A binder to a mixed surface has a chemical problem: it must cover nonpolar side chains without stranding the polar groups among them, which give up water when buried. Here the target is a DUF6881 domain-containing protein from Pseudoduganella, and the binder is a nanobody. All structures and binding outcomes below come from computation, not measurement.

Target sequence: MIYVDVLWLHTDDALPVRIVSELDAQRYEVRKLEFFRTRGVGFAESDFAFGSTELDPAPVPELPQINADTRRHGAEISAQEFEALWRQYASA

Starting nanobody: QVQLVESGGGLVQVGGSLRLSCVVSGSFSGPNGIGWYRQAPGKRREMVADIKSDGTANYAGSVKGRFTISRDNAKKTSYLQMNNVKPEDTGVYYCRLEAWPSYWGQGTQVTVSS

The two are predicted to dock like this:
């Protein structure tokens, strides 16, 4: 499993400002948290989704490609860090 | 802001041909791949073909030898040539700009009839 945490700098309240993802070996999303400026946190997994958050049917690009846009600041995180965030936010 | 608009969908007979187009507009940075995906009712959206900015194309096994993806970088357009279509090719076809988060078009319906 691969875990990524991406900050997204923009002014659109309809878009998330942070996306934290658990990816399989082919970089398809397995679980996802989306953090919004005004409407809280959305989350999704294969059997359940909350808010407007859905798993992307396409693979997530490699971090260098994501970070090529200066408005996106992504890093790989540990499974432990992801599970802590998941436990905190996905238990509506 | 990025927009993708698919066109060229419709009704086609088994064994026939159809050509789909995807026009990408708006501002985005960097060279991007363009992908075509399809979704049949009750199924997940699946990759059909993609084409990188350098022209390298990849195909799903179910369409190899029948479909051809191409792009015109000057027109910011991708084409999906569908030949020898089969009933299993029926679905909504979506264009994707290979970026993060993904940018998707609204889709165009392809229906293969006998």
């Amino acid at each position: 499993m691969i875990y990524v945490d991406v900050l997204w700098l923009h002014t659109d309240d309809a878009l998330p400002v942070r996306i934290v993802s658990e990816l399989d070996a082919q970089r398809y999303e397995v679980r996802k948290l989306e953090f919004f400026r005004t409407r809280g946190v959305g989350f999704a997994e294969s059997d359940f989704a909350f808010g407007s958050t859905e798993l992307d049917p396409a693979p997530v690009p490699e971090l260098p490609q994501i970070n090529a846009d200066t408005r996106r600041h992504g890093a790989e995180i540990s499974a432990q860090e992801f599970e802590a965030l998941w436990r905190q936010y996905a238990s509506a | 802001q990025v927009q993708l608009v698919e066109s060229g969908g419709g009704l086609v007979q088994v064994g026939g041909s159809l050509r789909l187009s995807c026009v990408v507009s708006g501002s985005f940075s960097g060279p991007n791949g363009i992908g075509w995906y399809r979704q049949a009712p009750g199924k997940r959206r699946e990759m059909v073909a993609d084409i990188k900015s350098d022209g390298t194309a990849n195909y799903a096994g179910s369409v190899k030898g029948r479909f051809t993806i191409s792009r015109d970088n000057a027109k910011k357009t991708s084409y999906l040539q569908m030949n020898n279509v089969k009933p299993e090719d029926t679905g909504v076809y979506y264009c994707r700009l290979e970026a993060w988060p993904s940018y998707w078009g609204q889709g165009t319906q392809v229906t293969v009839s006998s």

Numbering runs sequentially along each chain, without an antibody scheme. Mutations are always in the binder, and each step modifies the baseline, the best design so far. Initially, CDR3 places W100 among target V6, I19, V60, P61, I66 and R72, while framework residues lie against target P57 and A58.

## Step 1: W100F

The binder bearing W100F is predicted to engage the target far more tightly than the starting design does. Phenylalanine keeps target V6, I19, V60 and I66 and the backbone hydrogen bond to R72, but no longer lies against P61 or R72. Binder P101 now reaches target I19. The smaller ring probably fits this hydrophobic pocket more comfortably. W100F becomes the baseline.

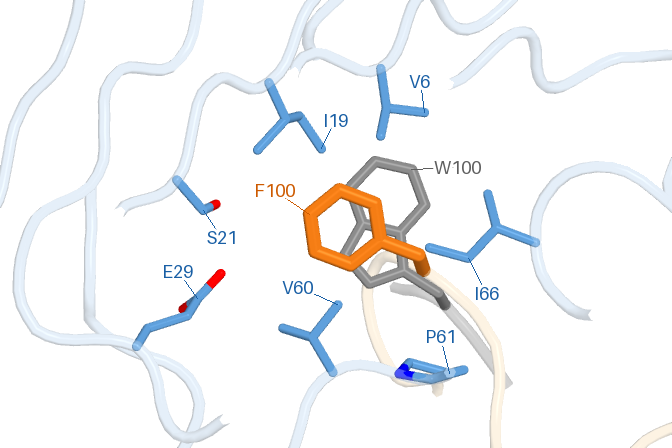
W100F near target V6, I19, V60 and I66, with the old side chain gray, the new one orange and target residues blue. Each close-up shows one of several predicted models, with close polar atoms joined by dashes; the description keeps to bonds found in a majority of the models.

## Step 2: R96Y+F100I

With R96Y+F100I, the predicted hold on the target is looser. Isoleucine meets the same pocket residues as phenylalanine, but binder P101 loses target I19. In CDR3, Y96 keeps target A58 while giving up arginine's hydrogen bond to the P59 backbone. Either mutation could be responsible, and neither is kept.

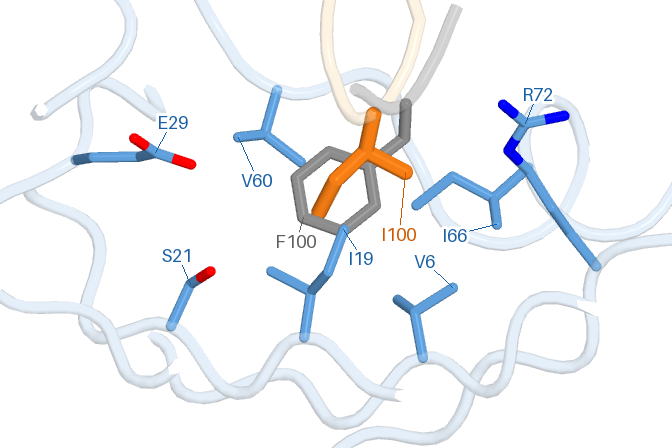
F100I among target V6, I19, V60 and I66.

## Step 3: G30T+F100Y

With G30T+F100Y applied, predicted binding is enhanced. Tyrosine preserves the ring's hydrophobic contacts and adds hydrogen bonds to target S21 and E29, so its hydroxyl finds polar partners within the pocket. In CDR1, T30 grazes target A68, where glycine had no lasting contact. Both mutations enter the baseline.

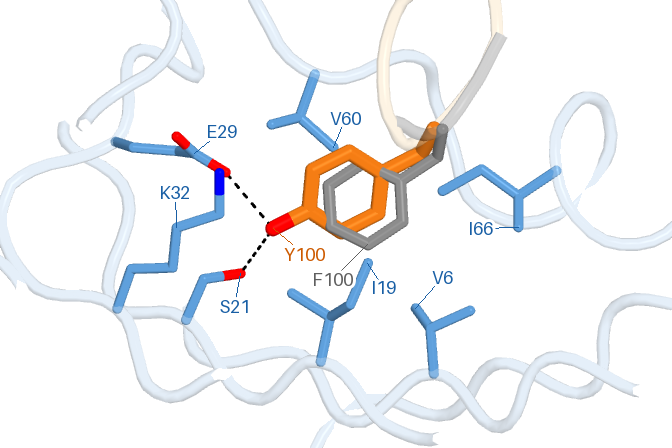
F100Y with target S21, E29, V6 and I19.

## Step 4: E98Y+Y100F

With E98Y+Y100F, the binder is expected to bind much less avidly. The model cannot place it reliably, so new contacts are unknown. Previously, the E98 backbone bonded to target Q65, and Y100 to target S21 and E29. Since F100 was workable earlier, the bulky Y98 is a suspect, though untested alone. The baseline stands.

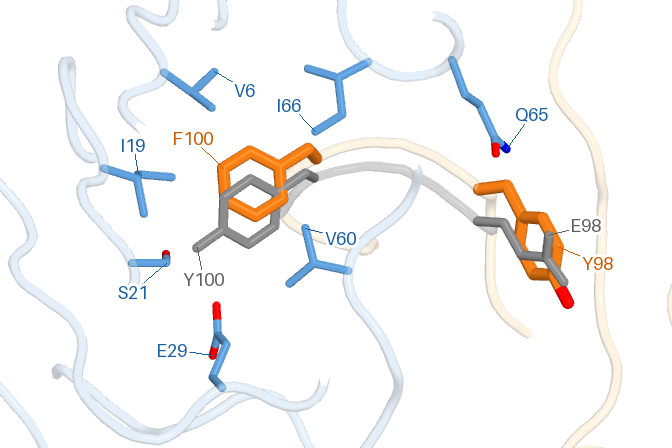
E98Y+Y100F with target Q65, S21 and E29.

## Step 5: Y100I+S102A

Y100I+S102A greatly undermines the modelled interaction. Isoleucine retains hydrophobic contacts but cannot hydrogen-bond to target S21 or E29. Alanine, in CDR3, loses serine's bond to target D56, which instead forms a salt bridge with binder R96. The lost hydroxyls may explain the cost, and the pair is discarded.

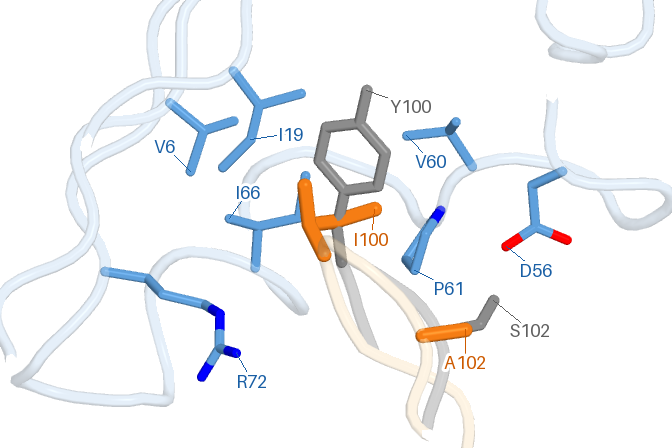
Y100I+S102A with target V6, I19, V60 and D56.

## Step 6: G33S+A99F

The binder bearing G33S+A99F is predicted to engage the target far less tightly than the baseline does. S33 in CDR1 loses glycine's faint contact with target Q65. F99 in CDR3 lies against target R72, whereas alanine brushed P61. The pose shifts, separating binder R96 from target A58 and P59, and Y100 from target I19. Added bulk may be displacing the loops. Neither mutation stays.

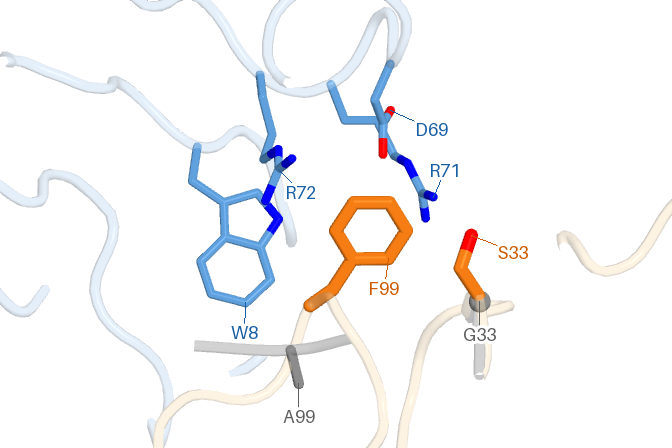
G33S+A99F near target W8, D69, R71 and R72, with the old binder laid onto the new pose.

## Step 7: S29N

After S29N, the computed hold is neither tighter nor looser. Serine has no lasting target contact, and asparagine only skims target A68 and D69. Such glancing contact from CDR1 seems to add little, so S29 remains.

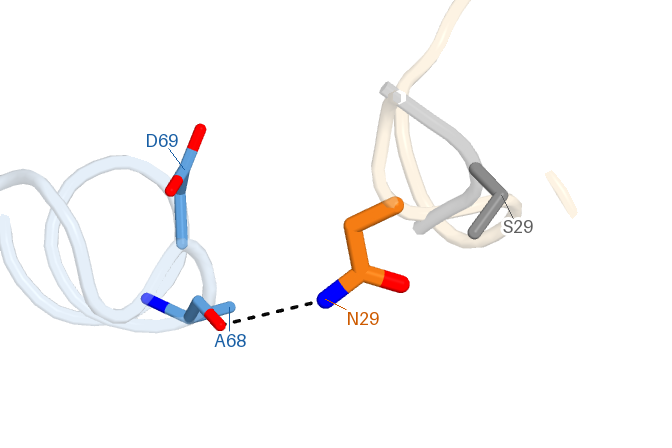
S29N beside target A68 and D69.

## Step 8: T30N+S102G

With T30N+S102G applied, predicted binding is sharply reduced. N30 leaves target A68, and G102 loses the bond to target D56. Binder R96 pairs with D56 but releases the target P59 backbone, while Y100 loses its bond to target S21. Glycine may make CDR3 too flexible, although the mutations are not separated. Both are dropped.

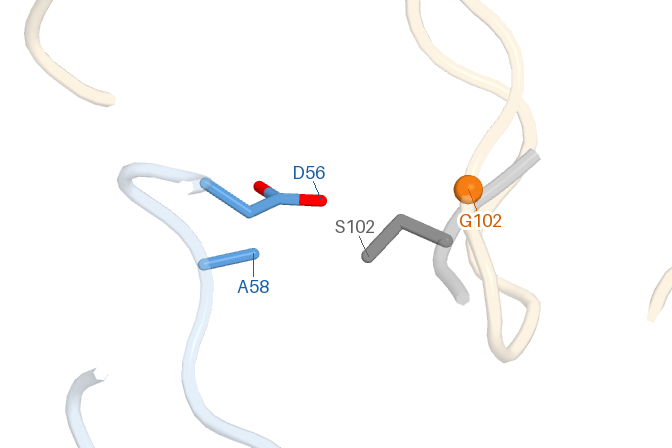
S102G near target D56 and A58.

## Step 9: F28V+S102T

With F28V+S102T, the binder is expected to bind more avidly. V28 gives up phenylalanine's faint contact with target D69, and binder S29 now hydrogen-bonds there. T102 trades serine's bond to target D56 for light contact with W8 and D56, so that bond appears dispensable. In the framework, Y37 moves from target A58 to P57, and R44 bonds to the target S46 backbone. The pair shares the credit and joins the baseline.

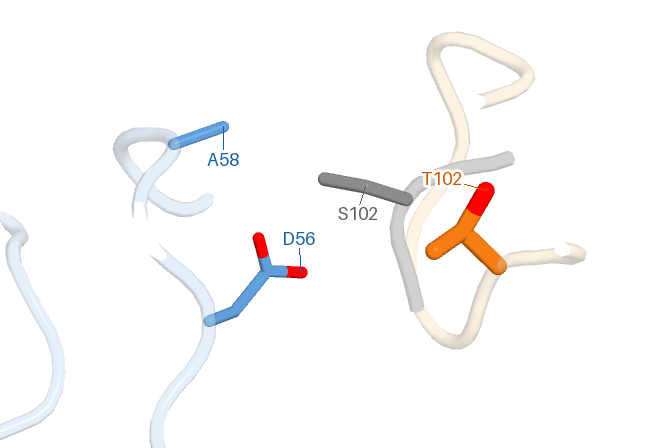
S102T near target D56 and A58.

## Step 10: T30G

T30G leaves the modelled interaction essentially undisturbed. Glycine removes threonine's contact with target A68 at no evident cost, suggesting that tyrosine supplied the gain in step 3. The baseline keeps T30.

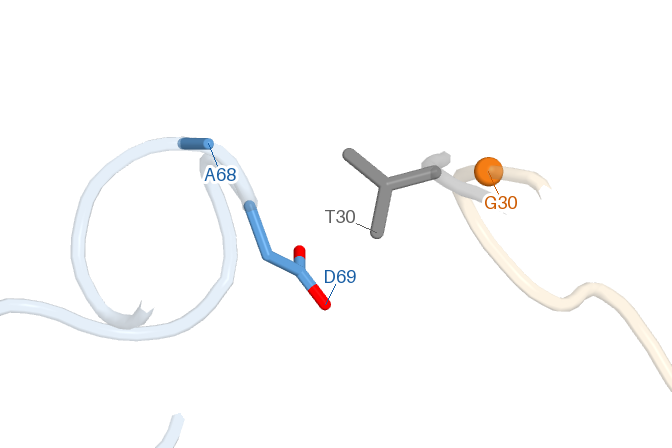
T30G beside target A68 and D69.

## Step 11: R96Y

The binder bearing R96Y is predicted to engage the target far less tightly than the baseline does. In this baseline, R96 forms a salt bridge with target D56, whereas tyrosine finds no lasting partner. Binder S29 and R44 also lose their hydrogen bonds. This single mutation suggests that a long, positive side chain suits the acidic target loop. R96 stays.

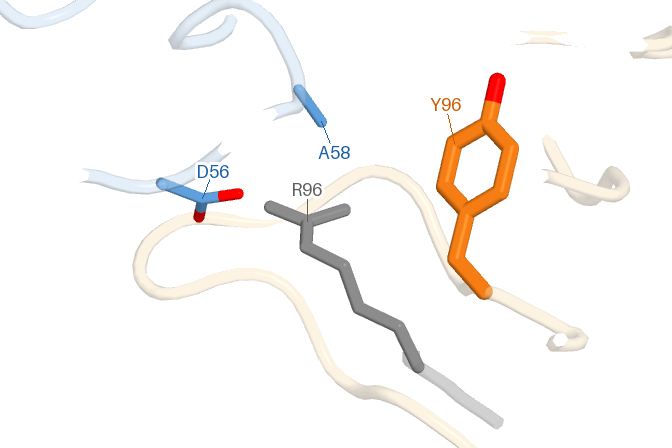
R96Y near target D56 and A58.

## Step 12: S29N+T30G

S29N+T30G makes the predicted hold neither tighter nor looser. Asparagine preserves serine's hydrogen bond to target D69 and rests against that residue, while glycine loses target A68. This stretch of CDR1 appears tolerant, and the baseline is unchanged.

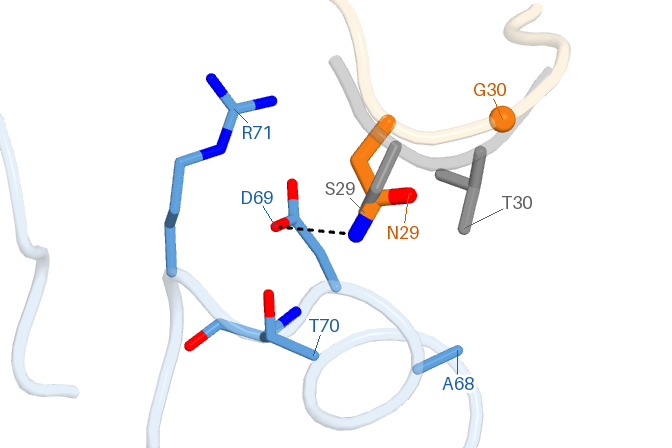
S29N+T30G with target A68, D69, T70 and R71.

## Step 13: S29N

With S29N applied to the present baseline, predicted binding is maintained. Asparagine bonds to target T70 as well as D69. An extra hydrogen bond at the interface edge may merely replace one with water. Serine is retained.

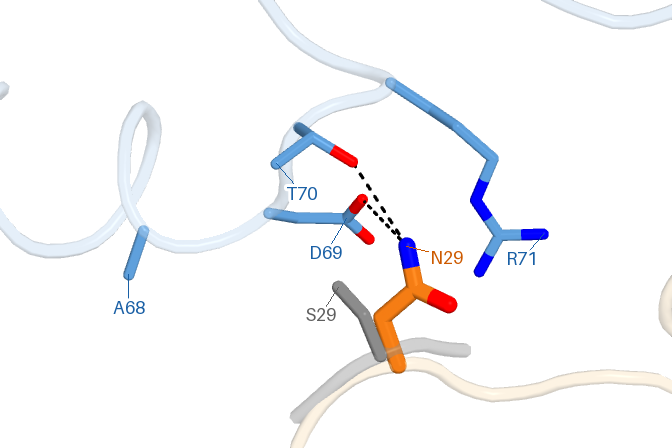
S29N with target D69 and T70.

## Step 14: S29N+A99V

With S29N+A99V, the binder is expected to bind much as before. Position 29 loses its bond to target D69, and valine brushes target R72 just as alanine does. Binder Y100 loses its bond to target S21, so neither bond seems essential. The pair is not adopted.

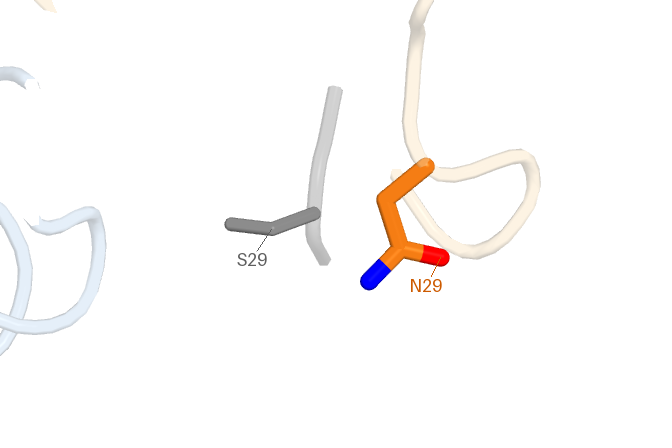
S29N, with the old binder laid onto the new pose and no target residue close enough to draw.

## Step 15: V28T+Y100F

V28T+Y100F undermines the modelled interaction. Neither residue at position 28 makes lasting target contact. Phenylalanine loses the hydrogen bonds to target S21 and E29 and the contact with I19, and binder S29 and R44 lose their bonds too. The missing hydroxyl is the likelier cause, in line with step 3. The baseline stands.

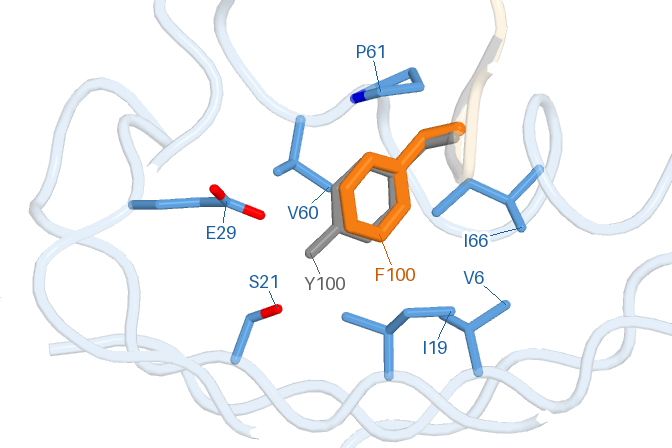
Y100F with target I19, S21 and E29.

## Step 16: T102S+Y103F

The binder bearing T102S+Y103F is predicted to engage the target far less tightly than the baseline does. Serine regains the bond to target D56. At the end of CDR3, F103 keeps target W8 but loses tyrosine's contact with L15. The pose shifts, and binder S29, Y37 and R44 lose their step 9 contacts. Either mutation might cause this, and both are dropped.

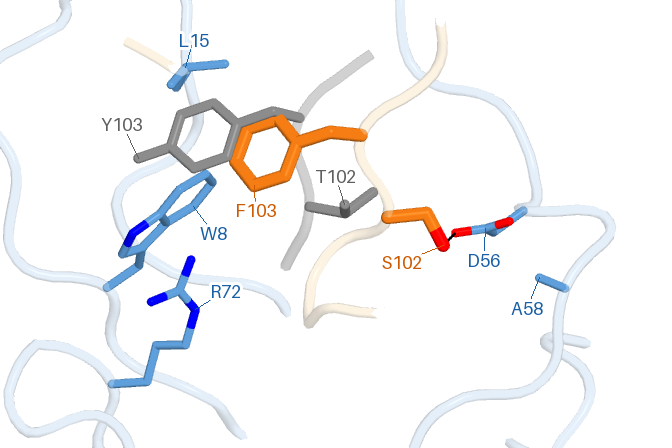
T102S+Y103F with target W8, L15 and D56.

## Step 17: P31V

With P31V, the computed hold is about the same. Neither proline nor valine at this CDR1 position makes lasting target contact. Binder S29 loses target D69, while binder S27 bonds to target R71 and Q1 meets target T11. These peripheral changes apparently balance, and P31 stays.

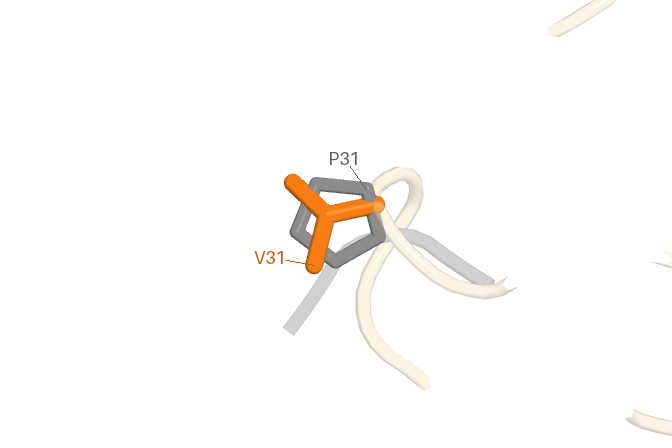
P31V, with no target residue close enough to draw.

## What the target wants

The best design comes from step 9 and carries F28V+G30T+W100Y+S102T. Its interface is confidently modelled, and its predicted binding is far stronger than at the start.

Final nanobody: QVQLVESGGGLVQVGGSLRLSCVVSGSVSTPNGIGWYRQAPGKRREMVADIKSDGTANYAGSVKGRFTISRDNAKKTSYLQMNNVKPEDTGVYYCRLEAYPTYWGQGTQVTVSS

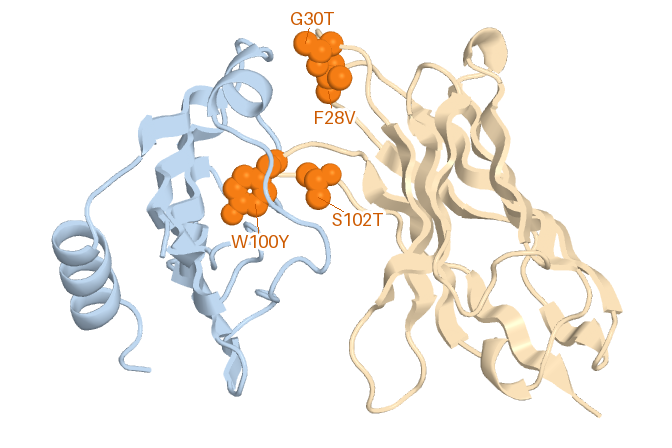
The final complex, target pale blue and binder pale orange, with side chains that differ from the start as orange spheres.

The predictions favor an interface carried by CDR3. Position 100 does best with tyrosine, its ring among target V6, I19, V60, P61 and I66 and its hydroxyl toward S21 and E29. Arginine at 96 complements target D56. Binder P101 and Y103 cover the nonpolar surface around target W8, while framework Y37 and W104 rest against target P57. Threonine at 102 is favored, though its gain comes together with V28. Positions 29 to 31 tolerate several small side chains with little effect.

The predictions argue against tryptophan at 100 and tyrosine at 96. From paired mutations only, they also caution against isoleucine at 100, aromatics at 98 or 99, alanine or glycine at 102, and phenylalanine at 103. They reward a well-fitted ring and a complementary charge more than extra hydrogen bonds at the rim.